Side-chain replacements in a minibinder against a Rhizophagus DUF2470 protein

A tyrosine, set among aliphatic side chains in a helical stretch near the C-terminus, marked the site on this target, a DUF2470 domain-containing protein from Rhizophagus. The binder was a 79-residue helical miniprotein. Nothing was tested at the bench: all structures and outcomes were a model's predictions.

Target sequence: MYSRKVNDPISPHSERLVSYMNTHPATILGYAKYYGETRSAVSARMVDIDSNGFVVEVEEENGSKSEVHIKFKIRLRSYEEVRPTLTRMAQEAEDALGLVKYICIIFINCYLY

Starting binder: NPPSESEEERKAENILTTKETLKELIKKLKERELPLDEEALKAVREFLEAADRGDMEKMREKAMIVMAGVMKIIASLSQ

Here is the predicted structure of the unmutated complex.
């Protein structure tokens, strides 16, 4: 028995969605760093998306490339759920990574001076 | 040995930069409606007071409390 993306409401739109999302490279990198736990990633691009999640190709500072699979918390049921879900995830990643950045700077300045 | 004049200038600049970074952190938390708990808020005030008098030891102490409060917020984002 084979498994395919049959009846996935999002996978038929993957090429268009990926193309659009890759015009926002900072956002894709944020997904990789926060959800993919690849804090050392220096660049990233989205490769594929369906109702279960999306795949990001990351490049690390040392030139290593890998794919990171990021799952949605709940499988998406319709195409209309994509934009709100990706927007919420982007905001969460941005908030968390931004707060960590401030903390690190404060800590370094207080302890390493 | 007392610090040189340029060392004192670097200390003052470091403290100023750290105060500005803390203020930006607080501004970001307010913009995103991510409130620090009371203990962390008190530590922010005490940090700024220590910074005004150049008390690095107190600044370090209060920075740890602020960091713990922010880490609680970060943990809550992934609910």
């Amino acid at each position: 028995m084979y498994s395919r993306k049959v009846n996935d409401p999002i996978s038929p739109h993957s090429e268009r969605l990926v193309s659009y999302m890759n015009t926002h490279p900072a956002t894709i990198l944020g997904y990789a760093k926060y959800y993919g736990e690849t804090r050392s990633a220096v660049s990233a691009r989205m490769v594929d998306i369906d109702s279960n999640g999306f795949v990001v190709e990351v490049e690390e500072e040392n030139g290593s490339k890998s794919e990171v699979h990021i799952k949605f918390k709940i499988r998406l049921r319709s195409y209309e759920e994509v934009r709100p879900t990706l927007t919420r995830m982007a905001q969460e990643a941005e908030d968390a990574l931004g707060l960590v950045k401030y903390i690190c700077i404060i800590f370094i300045n207080c302890y390493l001076y | 040995n007392p610090p040189s004049e340029s060392e004192e200038e670097r200390k003052a600049e470091n403290i100023l930069t750290t105060k500005e970074t803390l203020k930006e952190l607080i501004k970001k938390l307010k913009e995103r409606e991510l409130p620090l708990d009371e203990e962390a808020l008190k530590a922010v005030r005490e940090f700024l007071e220590a910074a005004d008098r150049g008390d690095m030891e107190k600044m370090r102490e209060k920075a740890m409390i602020v960091m713990a409060g922010v880490m609680k917020i970060i943990a809550s984002l992934s609910q």

That tyrosine, target Tyr102, lay against Thr21, Glu24 and Leu25 of the binder's first helix. The binder's third helix covered target Leu99, Ile103 and Phe107 with nonpolar side chains. Acidic target residues, including Asp95, lay at one end of the site, and Asn109, Cys110, Tyr111 and Tyr113 at the other. Every replacement was made in the binder, and each candidate was compared with the baseline, the best design up to that point.

1. N14Y/L77M ranked lower than the starting design. In helix 1, binder Asn14 had touched target Asn109 and Tyr113 and hydrogen-bonded to the Asn109 backbone; tyrosine kept only the Tyr113 contact. In helix 3, Met77 met target Glu92, Asp95 and Ala96, as leucine had. The lost hydrogen bond was a plausible cost, although the two replacements were not separated.

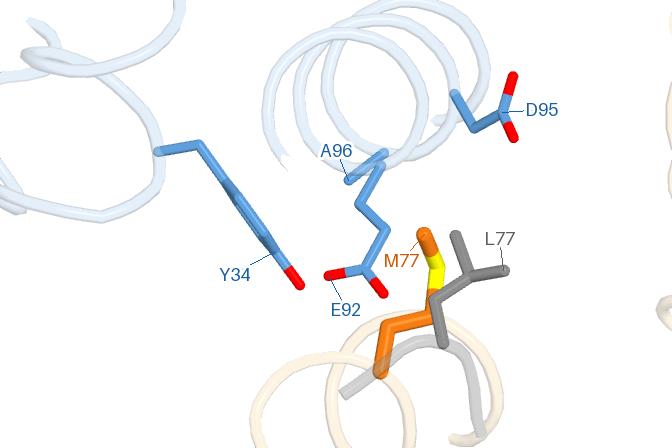
L77M near target Glu92, Asp95 and Ala96, with the old side chain in gray, the new one in orange and target residues in blue. These views use one predicted model apiece and draw its polar contacts as dashes; the discussion ignores those that don't recur across predictions.

2. E7P/R32A underperformed in silico. Both helix 1 positions let go of the target: Glu7 had made a backbone hydrogen bond to target Tyr113, while Arg32 had leaned on target Gln91 and formed a salt bridge with Asp95. Alanine has neither the reach nor the charge for that pairing, and proline constrains the backbone, so either could have hurt.

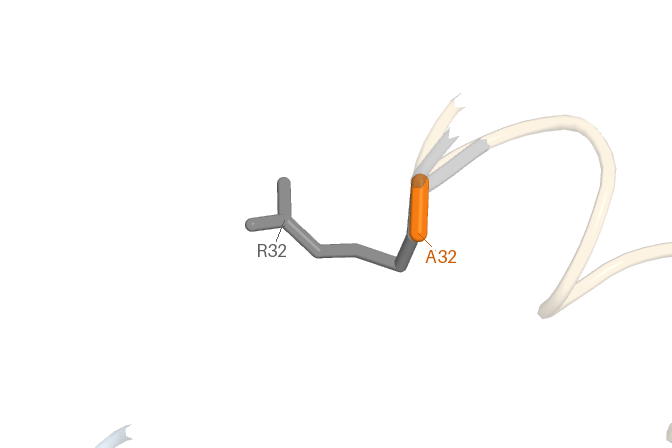
R32A, with the old binder laid onto the new pose and no target residue near enough to draw.

3. M59E/M67F was far less likely to bind, by the model. In helix 3, Met59 had grazed target Cys110, and Met67 had rested on target Ile103 and Phe107. The candidate could not be placed reliably, leaving its contacts unknown. A rigid ring may have fitted poorly where flexible methionine had lain, or the new charge may have been unwelcome beside a nonpolar surface.

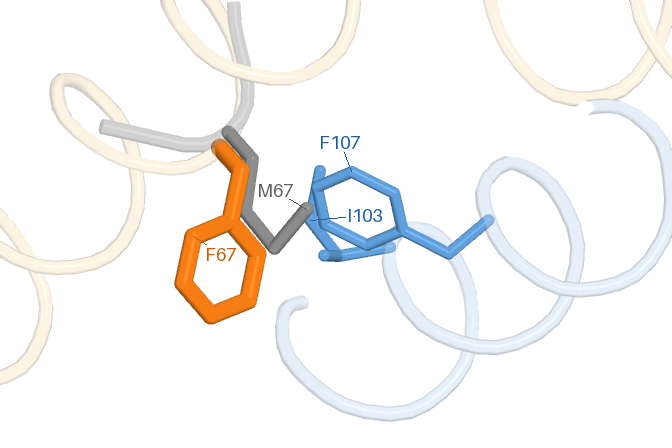
M67F with target Ile103 and Phe107.

4. L77Y/S78K, at the end of helix 3, ranked lower. Binder Tyr77 gained a hydrogen bond to target Asp95 and a backbone hydrogen bond to target Lys73, but gave up leucine's contact with Ala96. Binder Lys78 reached target Tyr34 and lost serine's backbone bond to Lys73. The new polar contacts perhaps could not repay a poorer fit around target Ala96.

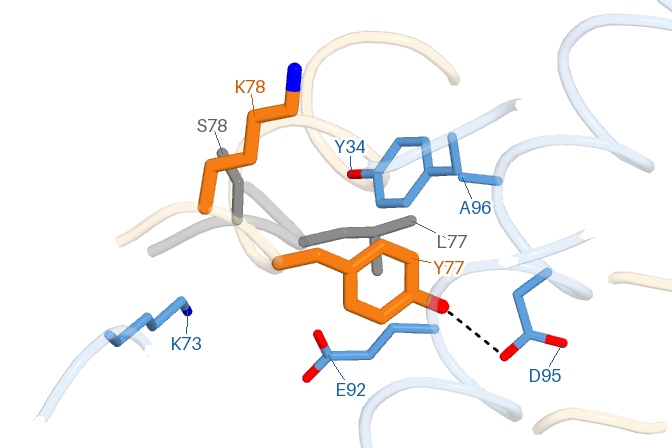
L77Y/S78K among target Tyr34, Lys73, Glu92, Asp95 and Ala96.

5. With R10L/L25K, both in helix 1, the candidate ranked far lower. Binder Arg10 had only brushed target Tyr113, whereas Leu25 had sat against the ring of target Tyr102. No trustworthy pose emerged. Putting a charge into that nonpolar contact seemed the likelier cause, since burying a lysine means stripping away its water.

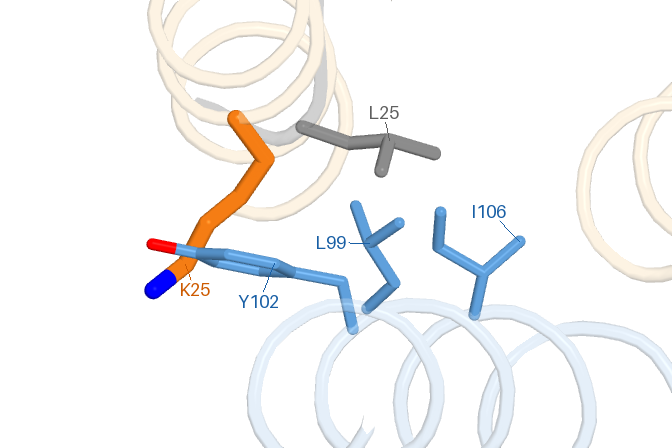
L25K laid onto the earlier design's pose, with target Leu99, Tyr102 and Ile106.

6. R10E/I74M made the design less likely to bind, by the model. Binder position 10 stayed at the fringe of target Tyr113. In helix 3, Met74 kept isoleucine's contact with target Leu99 and added Val100. The contacts did not explain the decline, and touching more of the target was evidently no guarantee of a gain.

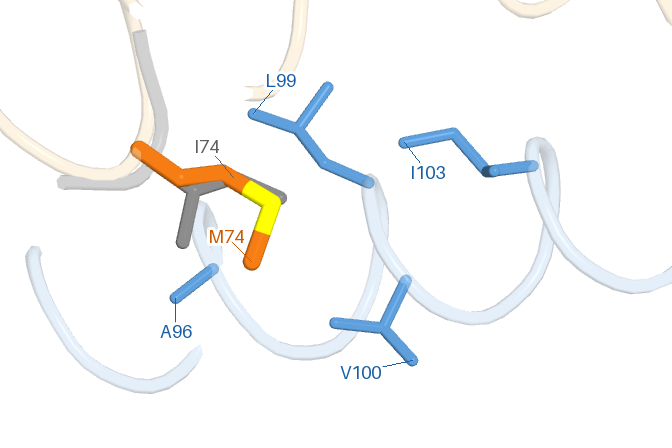
I74M facing target Ala96, Leu99, Val100 and Ile103.

7. R10M/L29R underperformed by a wide margin in silico. Leu29, in helix 1, had made a leucine-to-leucine contact with target Leu99, while binder Arg10 had been peripheral. The new complex was too uncertain to read. As in candidate 5, a charge on the helix's hydrophobic face was the natural suspect.

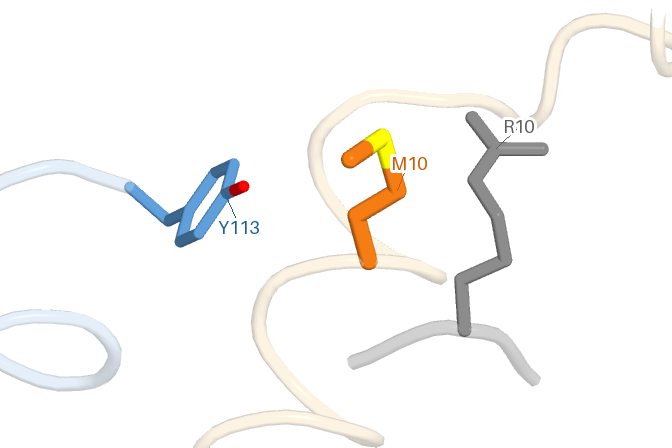
R10M with target Tyr113.

8. K11R/R60K ranked about level with the baseline. In helix 1, Arg11 lost the packing and backbone hydrogen bond that lysine had made with target Tyr113. In helix 3, Lys60 dropped arginine's hydrogen bond to the target Cys110 backbone, yet still lay against Cys110 and Tyr111 and kept its backbone bond to the latter. The lost contacts appeared dispensable when both charges were conserved.

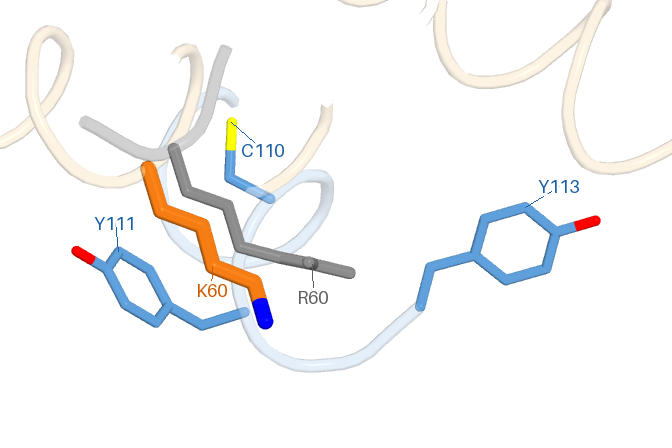
R60K beside target Cys110, Tyr111 and Tyr113.

9. R10L/K28R left the ranking essentially unchanged, so the starting design remained the baseline. Binder Leu10 made no lasting target contact. Lys28, in helix 1, had skimmed target Asp95, Leu99 and Tyr102; arginine there formed a salt bridge with Asp95, without net benefit to the pair. The tolerance of R10L here strengthened the case against L25K in candidate 5.

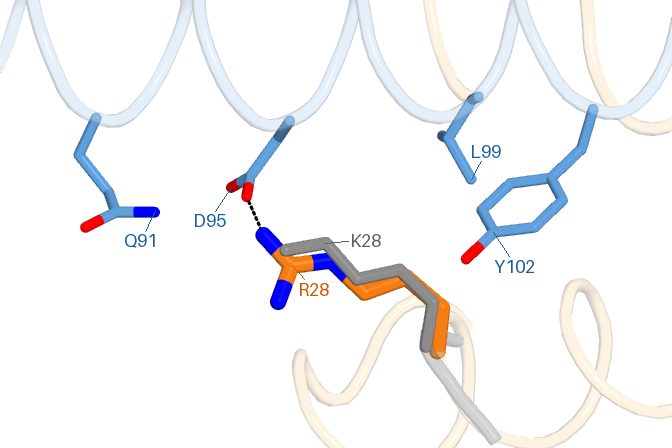
K28R with target Gln91, Asp95, Leu99 and Tyr102.

10. F47L/E61F outperformed the starting design in silico and became the baseline. Phe47, in helix 2, had touched target Cys110, and leucine lost that contact. In helix 3, Glu61 had stood clear of the target, and phenylalanine only just reached target Tyr111. Nearby, binder Thr18 moved from target Ile106 and Asn109 to Cys110, losing a hydrogen bond, while binder Thr17 took up Asn109. The helices may have settled differently, but the contacts offered no clear reason for the gain.

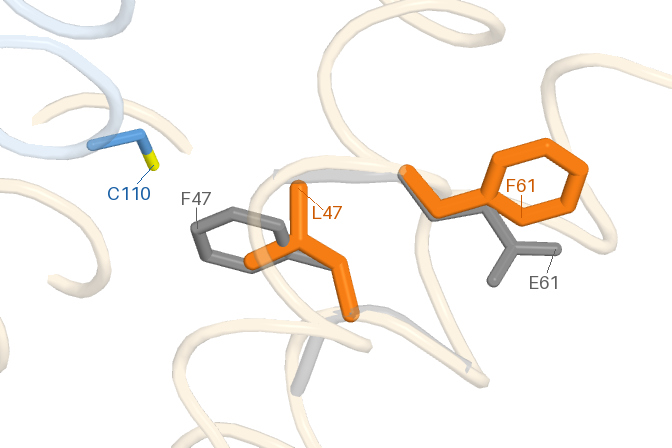
F47L/E61F with target Cys110.

11. K11I/N14F ranked below the new baseline. Binder Ile11 sat more firmly on target Tyr113 than lysine had, but Phe14 kept only Tyr113 and lost target Asn109. Binder Thr18 also left target Cys110. Both aromatic residues tried at position 14 had thus abandoned Asn109, suggesting that the small amide suited this spot better, though neither was tested alone.

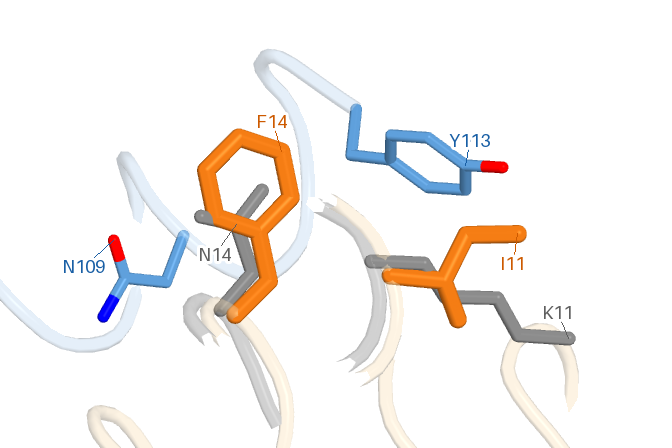
K11I/N14F near target Asn109 and Tyr113.

12. The model judged L34E/M64F much less likely to bind. Leu34, in a binder loop, had lightly touched target Asp95 and Leu99, and glutamate held neither. Position 64, in helix 3, stayed marginal to target Tyr111. Binder Val70 also lost target Leu99, and binder Leu77 lost target Glu92. Repulsion between the new carboxylate and the target's acidic patch could have disturbed this end, although the ring at 64 might have contributed.

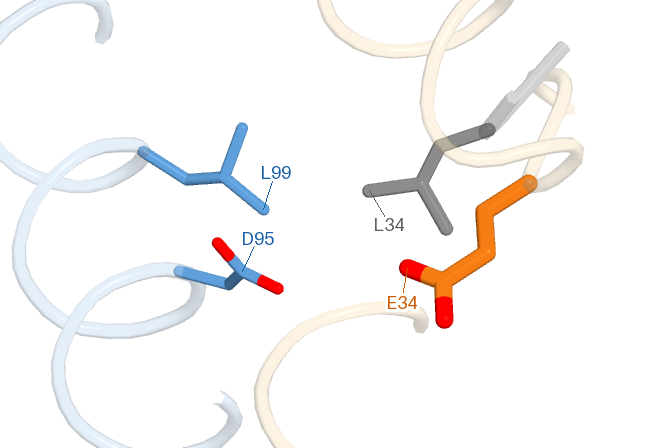
L34E with target Asp95 and Leu99.

13. K28P/L77R ranked far lower. In this baseline, binder Lys28 rested on target Tyr102; proline merely grazed Leu99 and, lacking a backbone amide hydrogen, probably strained helix 1. Binder Arg77 formed a salt bridge with target Asp95 and a backbone bond to Lys73, but lost Ala96, as tyrosine had. Complementary charge did not rescue the pair.

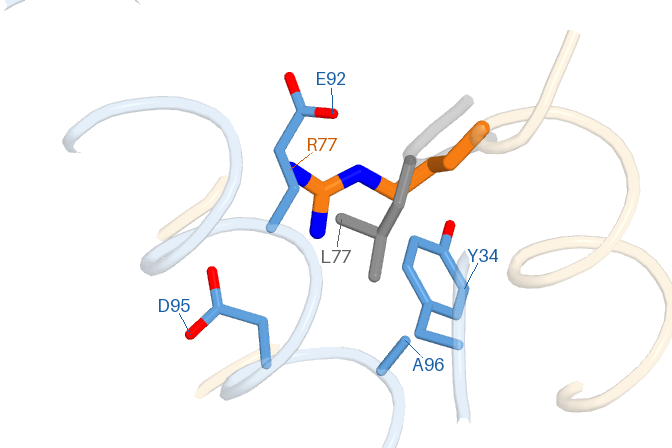
L77R among target Tyr34, Glu92, Asp95 and Ala96.

14. T18H/K28H, both in helix 1, underperformed heavily in silico. His18 touched target Asn109 in place of Cys110, while His28 kept target Tyr102 and added Leu99. Elsewhere, binder Arg60 lost its backbone hydrogen bond to target Tyr111. A ring in place of the small threonine may have crowded the interface, or a polar imidazole may have suited Leu99 poorly.

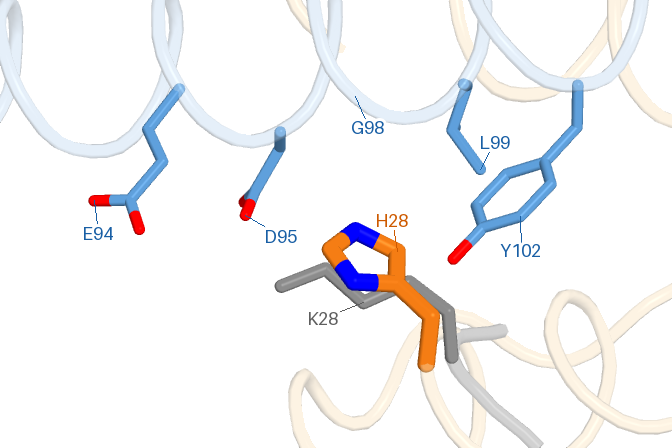
K28H facing target Asp95, Gly98, Leu99 and Tyr102.

15. K28F/L47M ranked higher and was carried forward as the baseline. Where lysine had rested on target Tyr102 alone, binder Phe28 spanned Asp95, Gly98, Leu99 and Tyr102. Glycine leaves a hollow on a helix surface, which a flat, nonpolar ring plausibly filled. Binder Met47 made glancing contact with target Cys110, binder Arg32 added a salt bridge to target Glu94, and binder Ala63 met target Tyr111. The contacts pointed toward Phe28, but no candidate isolated its effect.

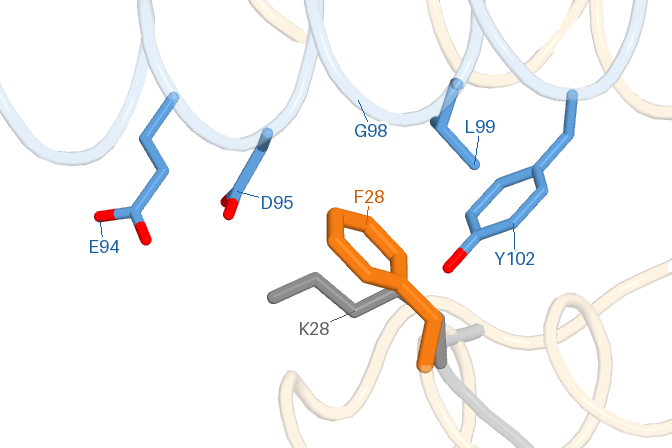
K28F facing target Glu94, Asp95, Gly98, Leu99 and Tyr102.

16. A50G/L77I was about as likely to bind as the baseline, by the model, and was not kept. Position 50, in helix 2, had no steady contact with the target before or after. Binder Ile77 preserved leucine's contacts with target Glu92, Asp95 and Ala96, consistent with a spot that accepted either branched aliphatic side chain.

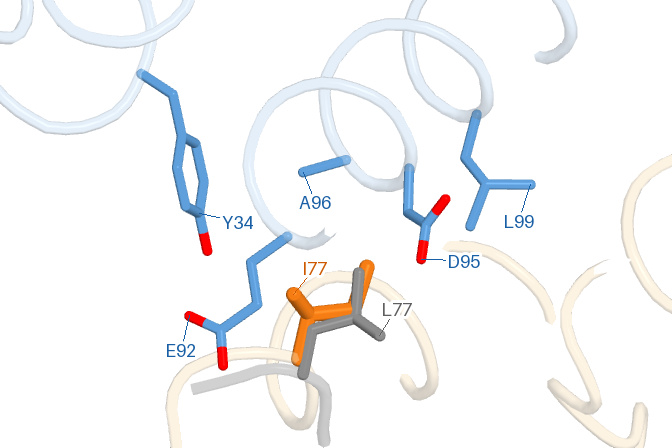
L77I near target Glu92, Asp95, Ala96 and Leu99.

The best design overall was candidate 15, which ranked far higher than the start and differed from it by K28F/F47M/E61F.

Final binder: NPPSESEEERKAENILTTKETLKELIKFLKERELPLDEEALKAVREMLEAADRGDMEKMRFKAMIVMAGVMKIIASLSQ

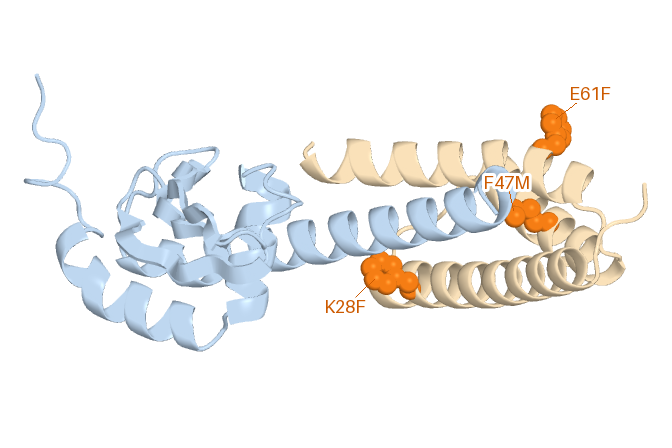
The final complex, with the target in pale blue, the binder in pale orange and the K28F/F47M/E61F side chains as orange spheres.

The predictions favored a continuous nonpolar face over target Leu99, Tyr102, Ile103 and Ile106. In the confidently modelled final interface, binder Thr21, Leu25, Phe28 and Leu29 supplied it from helix 1, with the ring at 28 over target Gly98, and Met67, Val70 and Ile74 supplied much of it from helix 3. At the acidic end, they favored binder Arg32 paired with target Glu94 and Asp95, and leucine or isoleucine at binder position 77 against target Ala96. At the other end, they favored a small amide at binder position 14 beside target Asn109, and accepted arginine or lysine at 60 against target Cys110 and Tyr111. Binder Met47 and Phe61 accompanied the gains without a clear interface role.

Because replacements always came in pairs, the warnings remained inferences. The predictions argued against charges at the binder's hydrophobic positions 25, 29, 34, 59 and 77, bulky rings at 14, 18, 67 and 77, proline within helix 1, and removal of the arginine at 32.